# A nanobody interface with ribosomal protein bS20

## The starting design

The starting design was a nanobody modelled against a helical surface of small ribosomal subunit protein bS20 from Spirochaetota.

Target sequence: MAIHKSVLKRERQTDVARLRNRIIKSKVHTAKLRLEQAIISKDKEDSYARLSTFMSEVDKSVKRGIFQRNKGARLKSRATKKVKIAFNEMLVK

Starting nanobody: QVQLVESGGGLVQAGGSLRLSCAASGFTSEIDIMAWYRQAPGKEREWVAAIIVRISLIKYADSVKGRFTISRDNAKNTVYLQMNSLKPEDTAVYYCYVDSDGDYWGQGTQVTVSA

The two are predicted to dock like this:
Amino acid sequence: MAIHKSVLKRERQTDVARLRNRIIKSKVHTAKLRLEQAIISKDKEDSYARLSTFMSEVDKSVKRGIFQRNKGARLKSRATKKVKIAFNEMLVK
Amino acid sequence: QVQLVESGGGLVQAGGSLRLSCAASGFTSEIDIMAWYRQAPGKEREWVAAIIVRISLIKYADSVKGRFTISRDNAKNTVYLQMNSLKPEDTAVYYCYVDSDGDYWGQGTQVTVSA
Repeated sequence: MAIHKSVLKRERQTDVARLRNRIIKSKVHTAKLRLEQAIISKDKEDSYARLSTFMSEVDKSVKRGIFQRNKGARLKSRATKKVKIAFNEMLVK
Repeated sequence: QVQLVESGGGLVQAGGSLRLSCAASGFTSEIDIMAWYRQAPGKEREWVAAIIVRISLIKYADSVKGRFTISRDNAKNTVYLQMNSLKPEDTAVYYCYVDSDGDYWGQGTQVTVSA
């Protein structure tokens, strides 16, 4: 039974998209872990630098359609809140 | 359905103690932050104490540090606030807060500290 070329092309394109999405999600996860490590180390400057990196990776994920815009905003808000709590800078919610 | 049920508020003399409880139920997503906030009459709601759950980091507002202790019972998804050496300026409605797939607030419990 011959497989249609358009089916094979769609399968390859789907596989590439799955791998790309996994890599981007992994970069977001890695940025989250590094932010948490900086918070645990009580390094304020590094924590804010890592927060900026995390927010950038979330924005890339939203731009590529991996996360919905509202999910991206929530992830960034949660990360910001955690850094502000860690360094006693949360004045108003 | 998500529920936050606070208890333990009341009237107490200055120097006294109270223990607040907040039972959290119905969460299907990871709980990220569990916290207590308070609001005195005519003032903005302010942060009191928090647990960043994933990294087990506990933090307090400067005004309560050394007097209040936040703790968590993981088995029951219950967060506590032990309030010692209470002052009249601690008088407020105390709110349980959970950050998960959204912002969730309890109804509040009144704490009144008389001189």

Residues are numbered sequentially along each chain, without an antibody numbering scheme. All structures and effects on binding described here were predicted computationally, and none was measured in a laboratory.

The nanobody used all three CDR loops. Asp32 of CDR1 and Asp99 and Asp103 of CDR3 faced a basic stretch of the target comprising Arg74, Arg78, Lys81 and Lys82. The binder's Ile33, Ala50 and Ile52 gathered around target Ile85, while Leu57 and Lys59 reached target Ala86. On another helix, target Glu36 paired with the binder's Arg54, and target Ile39 and Ile40 met its Ile55.

Each candidate carried one or two nanobody mutations and was compared with the parent, meaning the leading design at that point.

## The CDR loops along the target helices

The first candidate, Asp32Glu/Gly102Tyr, was computed to be strongly favorable and became the parent. In CDR1, Asp32 had formed salt bridges with target Arg78 and Lys82. The longer Glu32 bridged Lys32 and Lys82 and lay against Arg78, although it also approached the like-charged Glu36. In CDR3, Tyr102 only grazed target Arg74, to which glycine had made a backbone hydrogen bond. The mutations' separate contributions were not resolved here.

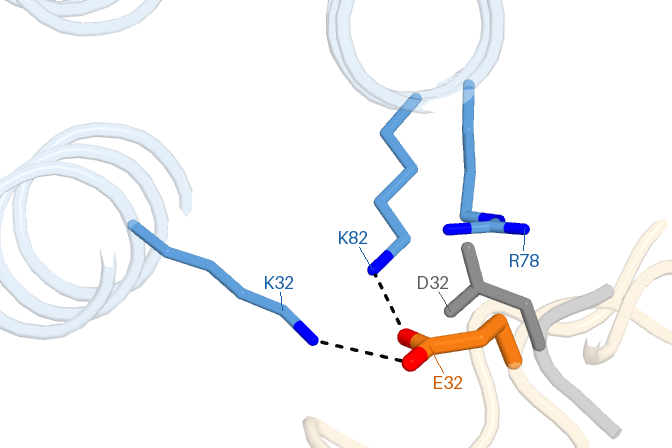
Asp32Glu with target Lys32, Arg78 and Lys82, showing the old side chain in gray, the new one in orange and target residues in blue. Here and below, any dashes link polar atoms that lie close in one sampled model; the text goes by what most predictions agree on, which may be fewer bonds.

Lys59Leu, in CDR2, was computed to be highly unfavorable. Lysine had rested against target Ile85 and Ala86 and hydrogen-bonded to the Ala86 backbone. With leucine, the complex could not be placed reliably. A branched hydrocarbon cannot donate that bond, which suggested a need for a polar tip at this helix end.

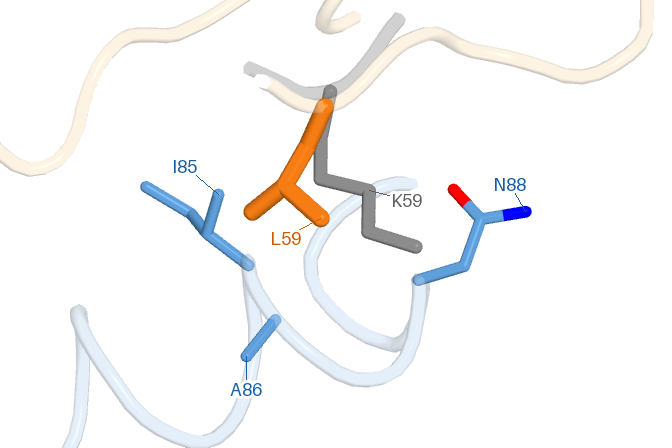
Lys59Leu with target Ile85, Ala86 and Asn88.

For Leu57Ile, also in CDR2, the computed effect was unfavorable. The side chain exchanged its contact with target Ala86 for one with Ile39, and the binder's Ile52 picked up Ala86. Since both residues are hydrophobic and equal in size, the position of the branch probably mattered.

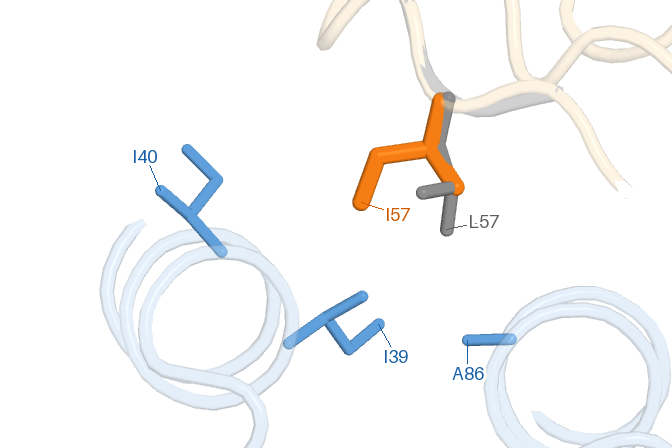
Leu57Ile with target Ile39, Ile40 and Ala86.

The CDR3 charge reversal Asp99Lys was computed to be strongly unfavorable. In the parent, Asp99 lay against target Arg78 and formed a salt bridge with it. The candidate had no dependable binding geometry, plausibly because lysine brought positive charge into an already basic patch.

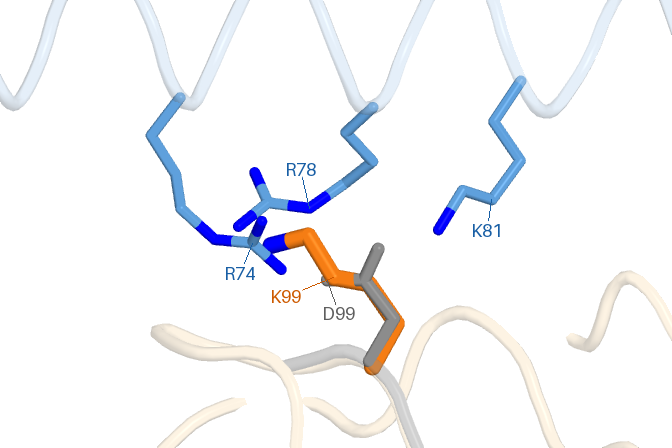
Asp99Lys laid onto the parent's pose, with target Arg74, Arg78 and Lys81.

Reverting CDR1 with Glu32Asp was computed to be unfavorable, so glutamate stayed. Aspartate formed salt bridges with target Arg78 and Lys82 but lost the bridge to Lys32 and the close packing. Because Tyr102 was unchanged, this comparison isolated a benefit of Glu32, probably from the reach of its extra methylene.

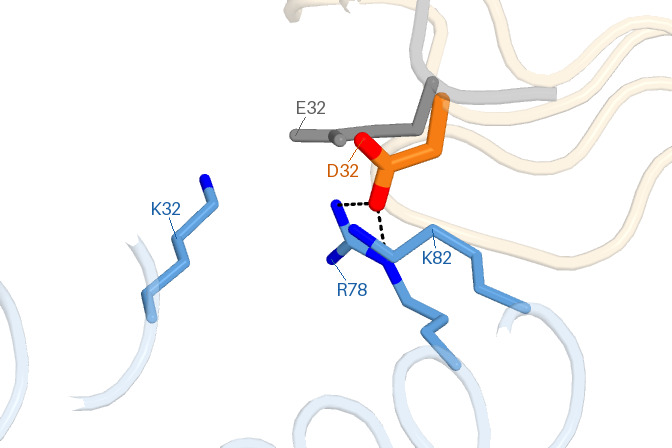
Glu32Asp with target Lys32, Arg78 and Lys82.

Arg54Lys/Ser100Pro was computed to be very unfavorable. Arg54 of CDR2 had contacted and ion-paired with target Glu36, and the backbone of Ser100 in CDR3 had hydrogen-bonded to target Arg78. No reliable pose remained. Lysine keeps the charge but lacks arginine's broad guanidinium group, while proline restricts the backbone, so either could have been responsible.

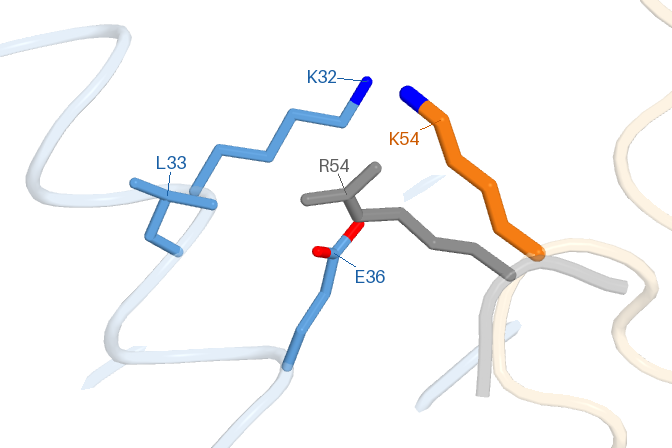
Arg54Lys with target Lys32, Leu33 and Glu36.

Arg54Phe/Asp103Glu gave a strongly unfavorable computed result, with an uncertain placement on the target. Phenylalanine could not replace the salt bridge to target Glu36, whereas Asp103 in CDR3 had only brushed target Lys81. Position 54 was therefore the likelier cause, though it was not tested alone.

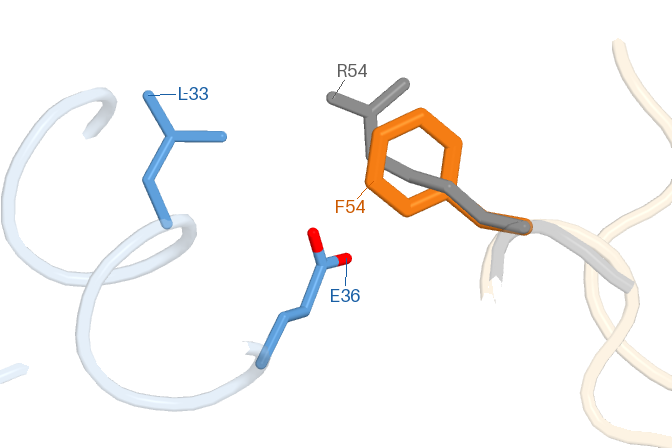
Arg54Phe with target Leu33 and Glu36.

## The helix end and the basic patch

Lys59Gln/Asp101Glu was computed to be favorable, and both mutations were carried forward. Gln59 kept the contact with target Ile85 and met Asn88 in place of Ala86, while framework Asp62 gained a hydrogen bond to Asn88. In CDR3, Glu101 retained the backbone hydrogen bond that aspartate had made to target Arg74. A neutral, polar glutamine may suit this helix end, but the gain belonged to the pair.

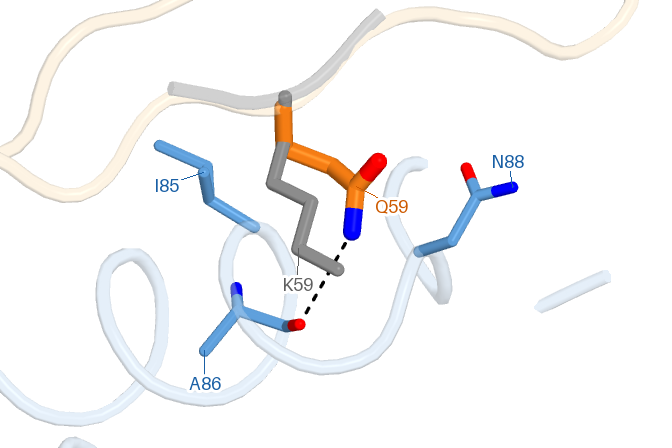
Lys59Gln with target Ile85, Ala86 and Asn88.

The candidate Leu57Tyr/Asp99Tyr was computed to be markedly unfavorable. Tyr57 added contacts with target Ile39 and Lys42 and a hydrogen bond to the Ala86 backbone. Tyr99 lay against target Arg78 and Lys81, without aspartate's salt bridge. Elsewhere, Glu32 switched a bridge from target Lys32 to Arg78, Arg54 lost its packing with target Glu36, and framework contacts shifted. The new aromatic contacts apparently did not offset the lost charge and rearrangement.

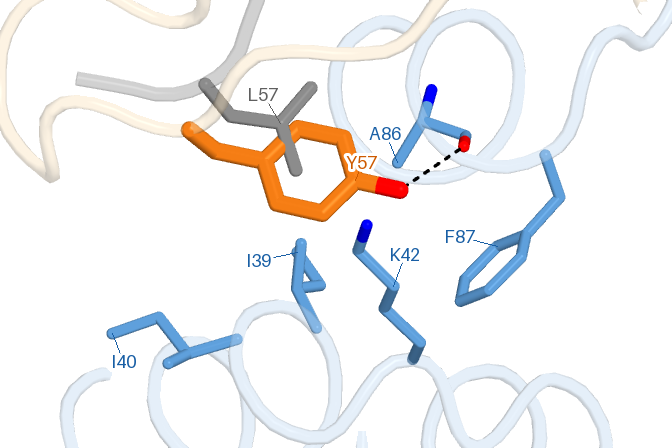
Leu57Tyr with target Ile39, Ile40, Lys42, Ala86 and Phe87.

Arg54Ser/Glu101Asp was computed to be unfavorable. Ser54 offered target Glu36 a hydrogen bond in place of a salt bridge and packing. Asp101 preserved the backbone bond to target Arg74, and framework Trp47 gained contact with target Ile85. Weaker pairing with Glu36 was a plausible cost, although the reversion at 101 may also have contributed.

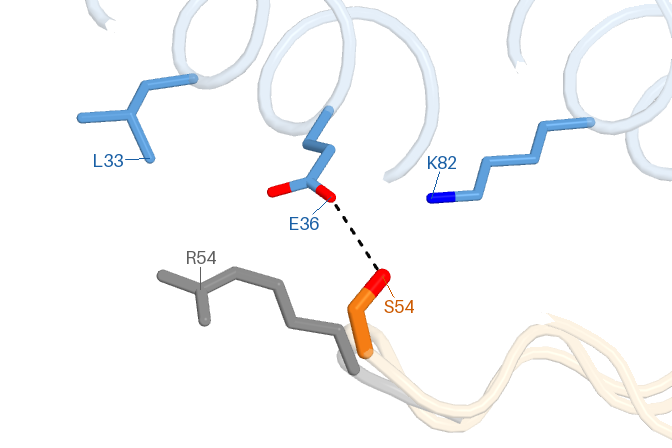
Arg54Ser with target Leu33, Glu36 and Lys82.

Asp103Gly was computed to be essentially neutral and was not adopted. Neither residue made a persistent target contact from this CDR3 position, and a new contact between framework Glu44 and target Val92 brought no evident benefit. This acid appeared dispensable in that parent.

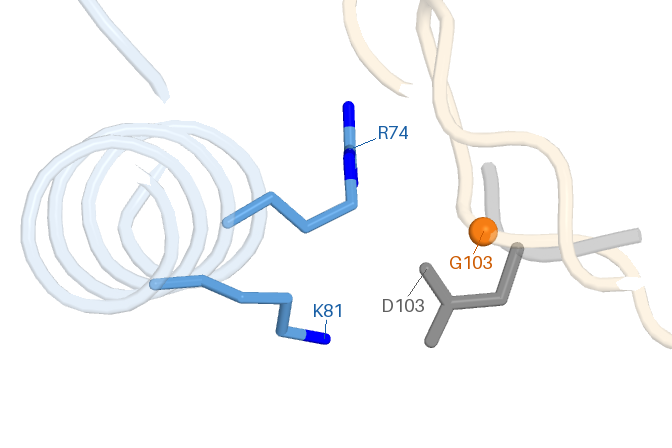
Asp103Gly with target Arg74 and Lys81.

For Glu101Arg/Tyr102Val, the computed outcome was unfavorable. Arg101 kept the backbone hydrogen bond to target Arg74 and added one to Arg78, while Val102, like tyrosine, only skimmed Arg74. These contacts did not explain the decline, though placing another arginine beside the target's own may have caused repulsion.

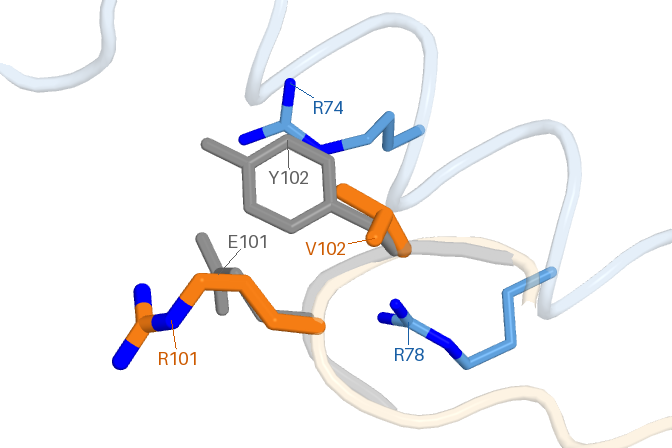
Glu101Arg/Tyr102Val with target Arg74 and Arg78.

Tyr97Gln, at the base of CDR3, was computed to be favorable and entered the parent. Both side chains hydrogen-bonded to target Lys81. Around them, Glu32 gained a salt bridge to target Arg78 as Asp99 lost its own, while Trp47 reached target Leu91 and Leu57 reached target Ile85. The slimmer, more flexible glutamine may have let the interface settle differently while keeping the bond.

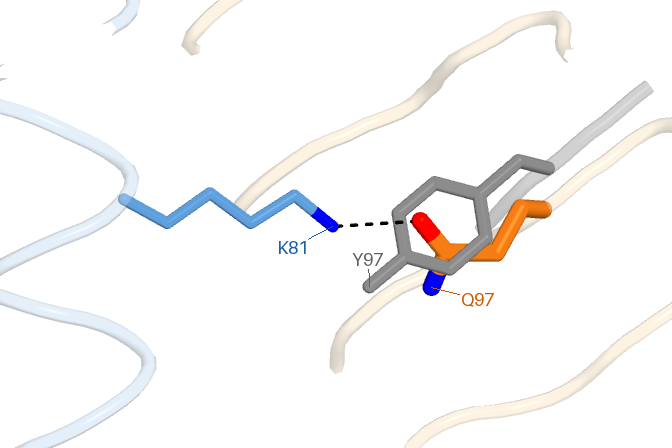
Tyr97Gln with target Lys81.

## The nonpolar center and its polar rim

Ile33Asp/Leu57Asn was computed to be highly unfavorable and yielded no trustworthy pose. Ile33 of CDR1 had contacted target Lys81, Lys82 and Ile85, and Leu57 had covered target Ile85 and Ala86. Making both polar probably stripped away hydrophobic packing. Even beside lysines an acid need not help, since their hydrocarbon stems also provide a nonpolar surface.

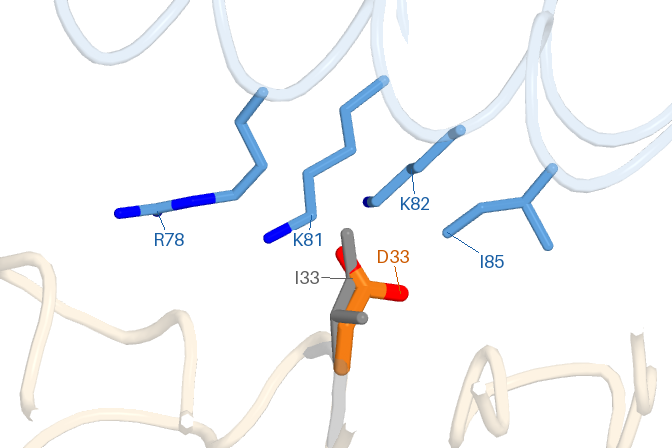
Ile33Asp laid onto the parent's pose, with target Arg78, Lys81, Lys82 and Ile85.

The computed effect of Gln59Leu was strongly unfavorable. In this parent, glutamine touched target Ile85 and Asn88 and hydrogen-bonded to the Ile85 backbone. Leucine again left the binding mode unresolved. Seen alone in two backgrounds, this result supported a preference for a hydrogen-bonding side chain at 59.

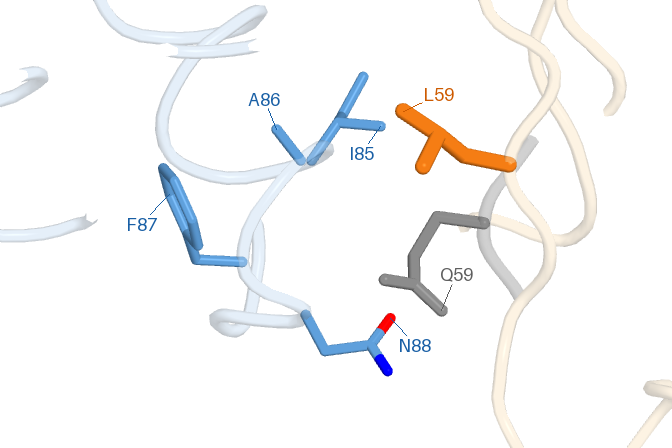
Gln59Leu with target Ile85, Ala86, Phe87 and Asn88.

Glu32Ser/Gln59Lys was computed to be very unfavorable, and its pose was uncertain. Serine could not maintain glutamate's salt bridges to target Lys32, Arg78 and Lys82, while lysine replaced the glutamine beside target Ile85 and Asn88. Earlier parents had accommodated Lys59, which pointed toward Ser32 as the main cause without establishing it.

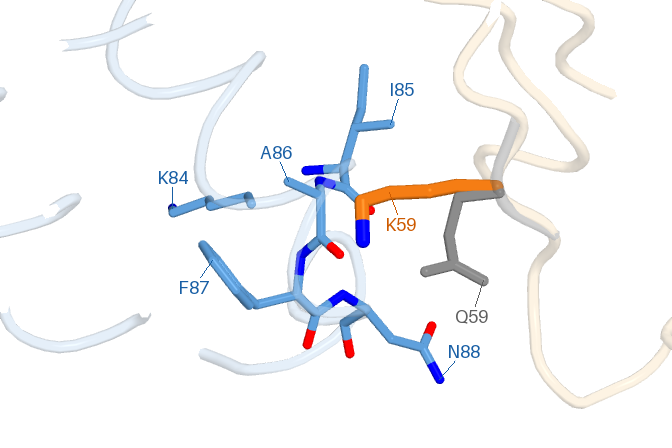
Gln59Lys laid onto the parent's pose, with target Lys84, Ile85, Ala86, Phe87 and Asn88.

Tyr102Trp left the computed outcome about unchanged, and tyrosine was retained. Both rings lay against target Arg74, a common arrangement for aromatic and guanidinium groups. The larger ring found no additional partner.

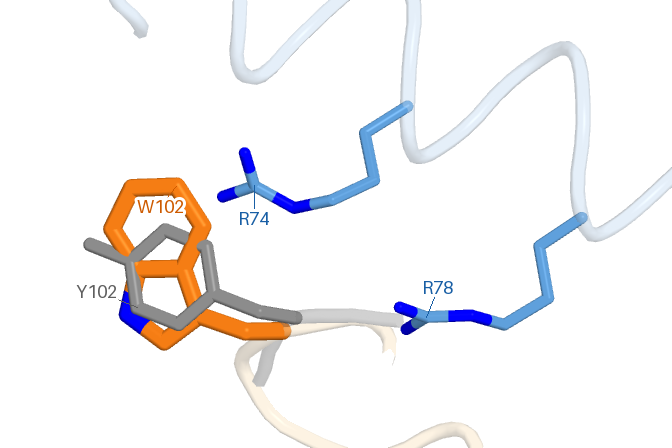
Tyr102Trp with target Arg74 and Arg78.

Ile52Val/Gln97Asp was computed to be unfavorable. The smaller Val52 in CDR2 still touched target Lys82 and Ile85, and Asp97 turned the hydrogen bond with target Lys81 into a salt bridge. However, Glu101 and Asp103 lost the parent's bridges to target Arg74 and Arg78, respectively, and Trp47 lost target Leu91. Glu101 did gain a backbone bond to Arg78. Looser packing or crowding of acids in CDR3 could have outweighed the gains.

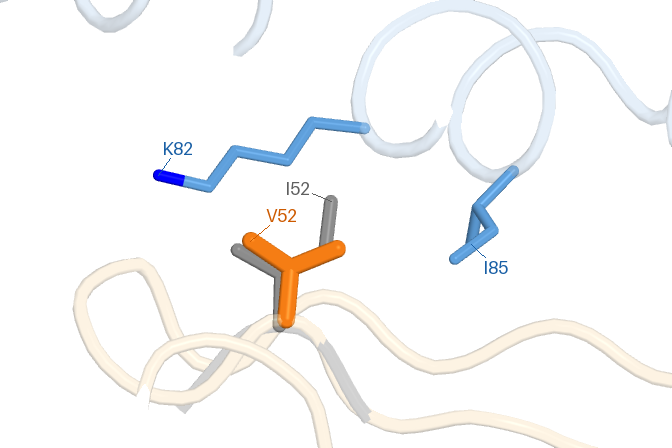
Ile52Val with target Lys82 and Ile85.

Ile52Ala/Asp99Gln was computed to be strongly unfavorable, with no well-defined pose. Alanine removed most of the side chain that had met target Lys82 and Ile85. Glutamine removed the charge of Asp99, which in this parent lay against target Arg78 and bridged Lys81. Either loss might have sufficed.

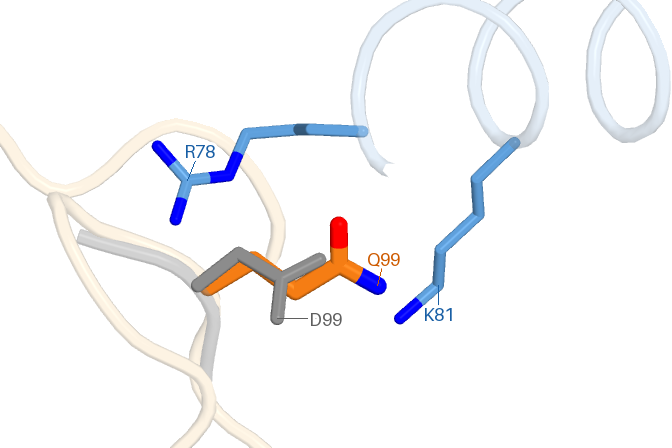
Asp99Gln laid onto the parent's pose, with target Arg78 and Lys81.

## The assembled interface

The best design was the Tyr97Gln candidate, which differed from the start by Asp32Glu/Lys59Gln/Tyr97Gln/Asp101Glu/Gly102Tyr. It was computed to be far more favorable than the starting nanobody, and its interface was predicted with confidence.

Final nanobody: QVQLVESGGGLVQAGGSLRLSCAASGFTSEIEIMAWYRQAPGKEREWVAAIIVRISLIQYADSVKGRFTISRDNAKNTVYLQMNSLKPEDTAVYYCQVDSEYDYWGQGTQVTVSA

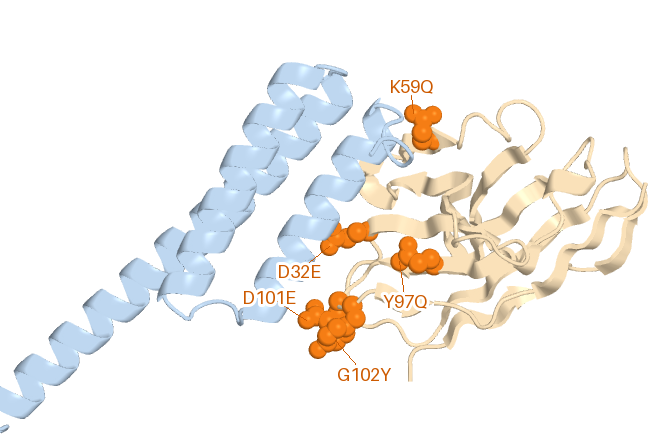
The final complex, with the target in pale blue, the binder in pale orange and side chains that differ from the start as orange spheres.

The predictions favored a nonpolar center flanked by complementary charges. The binder's Ile33, Ala50, Ile52 and Leu57 surrounded target Ile85, with Ile55 against target Glu36 and Ile40 and Trp47 against target Met90 and Leu91. Leucine was preferred to isoleucine at 57. Candidates that shrank residue 52, or made 33 and 57 polar, fared worse, although these changes always came in pairs.

On the target's basic surface, the predictions favored glutamate at binder position 32, long enough to span Lys32, Arg78 and Lys82, and aspartate at 99. Glutamine was preferred to tyrosine at 97, facing Lys81. Glu101 and either tyrosine or tryptophan at 102 were compatible with Arg74, while the acid at 103 had been dispensable when tested. Target Glu36 appeared best served by Arg54, on the evidence of paired mutations, and the helix end near Ile85 and Asn88 by a hydrogen-bond donor such as Gln59.

The predictions argued most clearly against leucine at 59 and lysine at 99. They also cautioned against removing the charge at 32, 54 or 99, and against enlarging side chains to gain contacts at the expense of an existing salt bridge.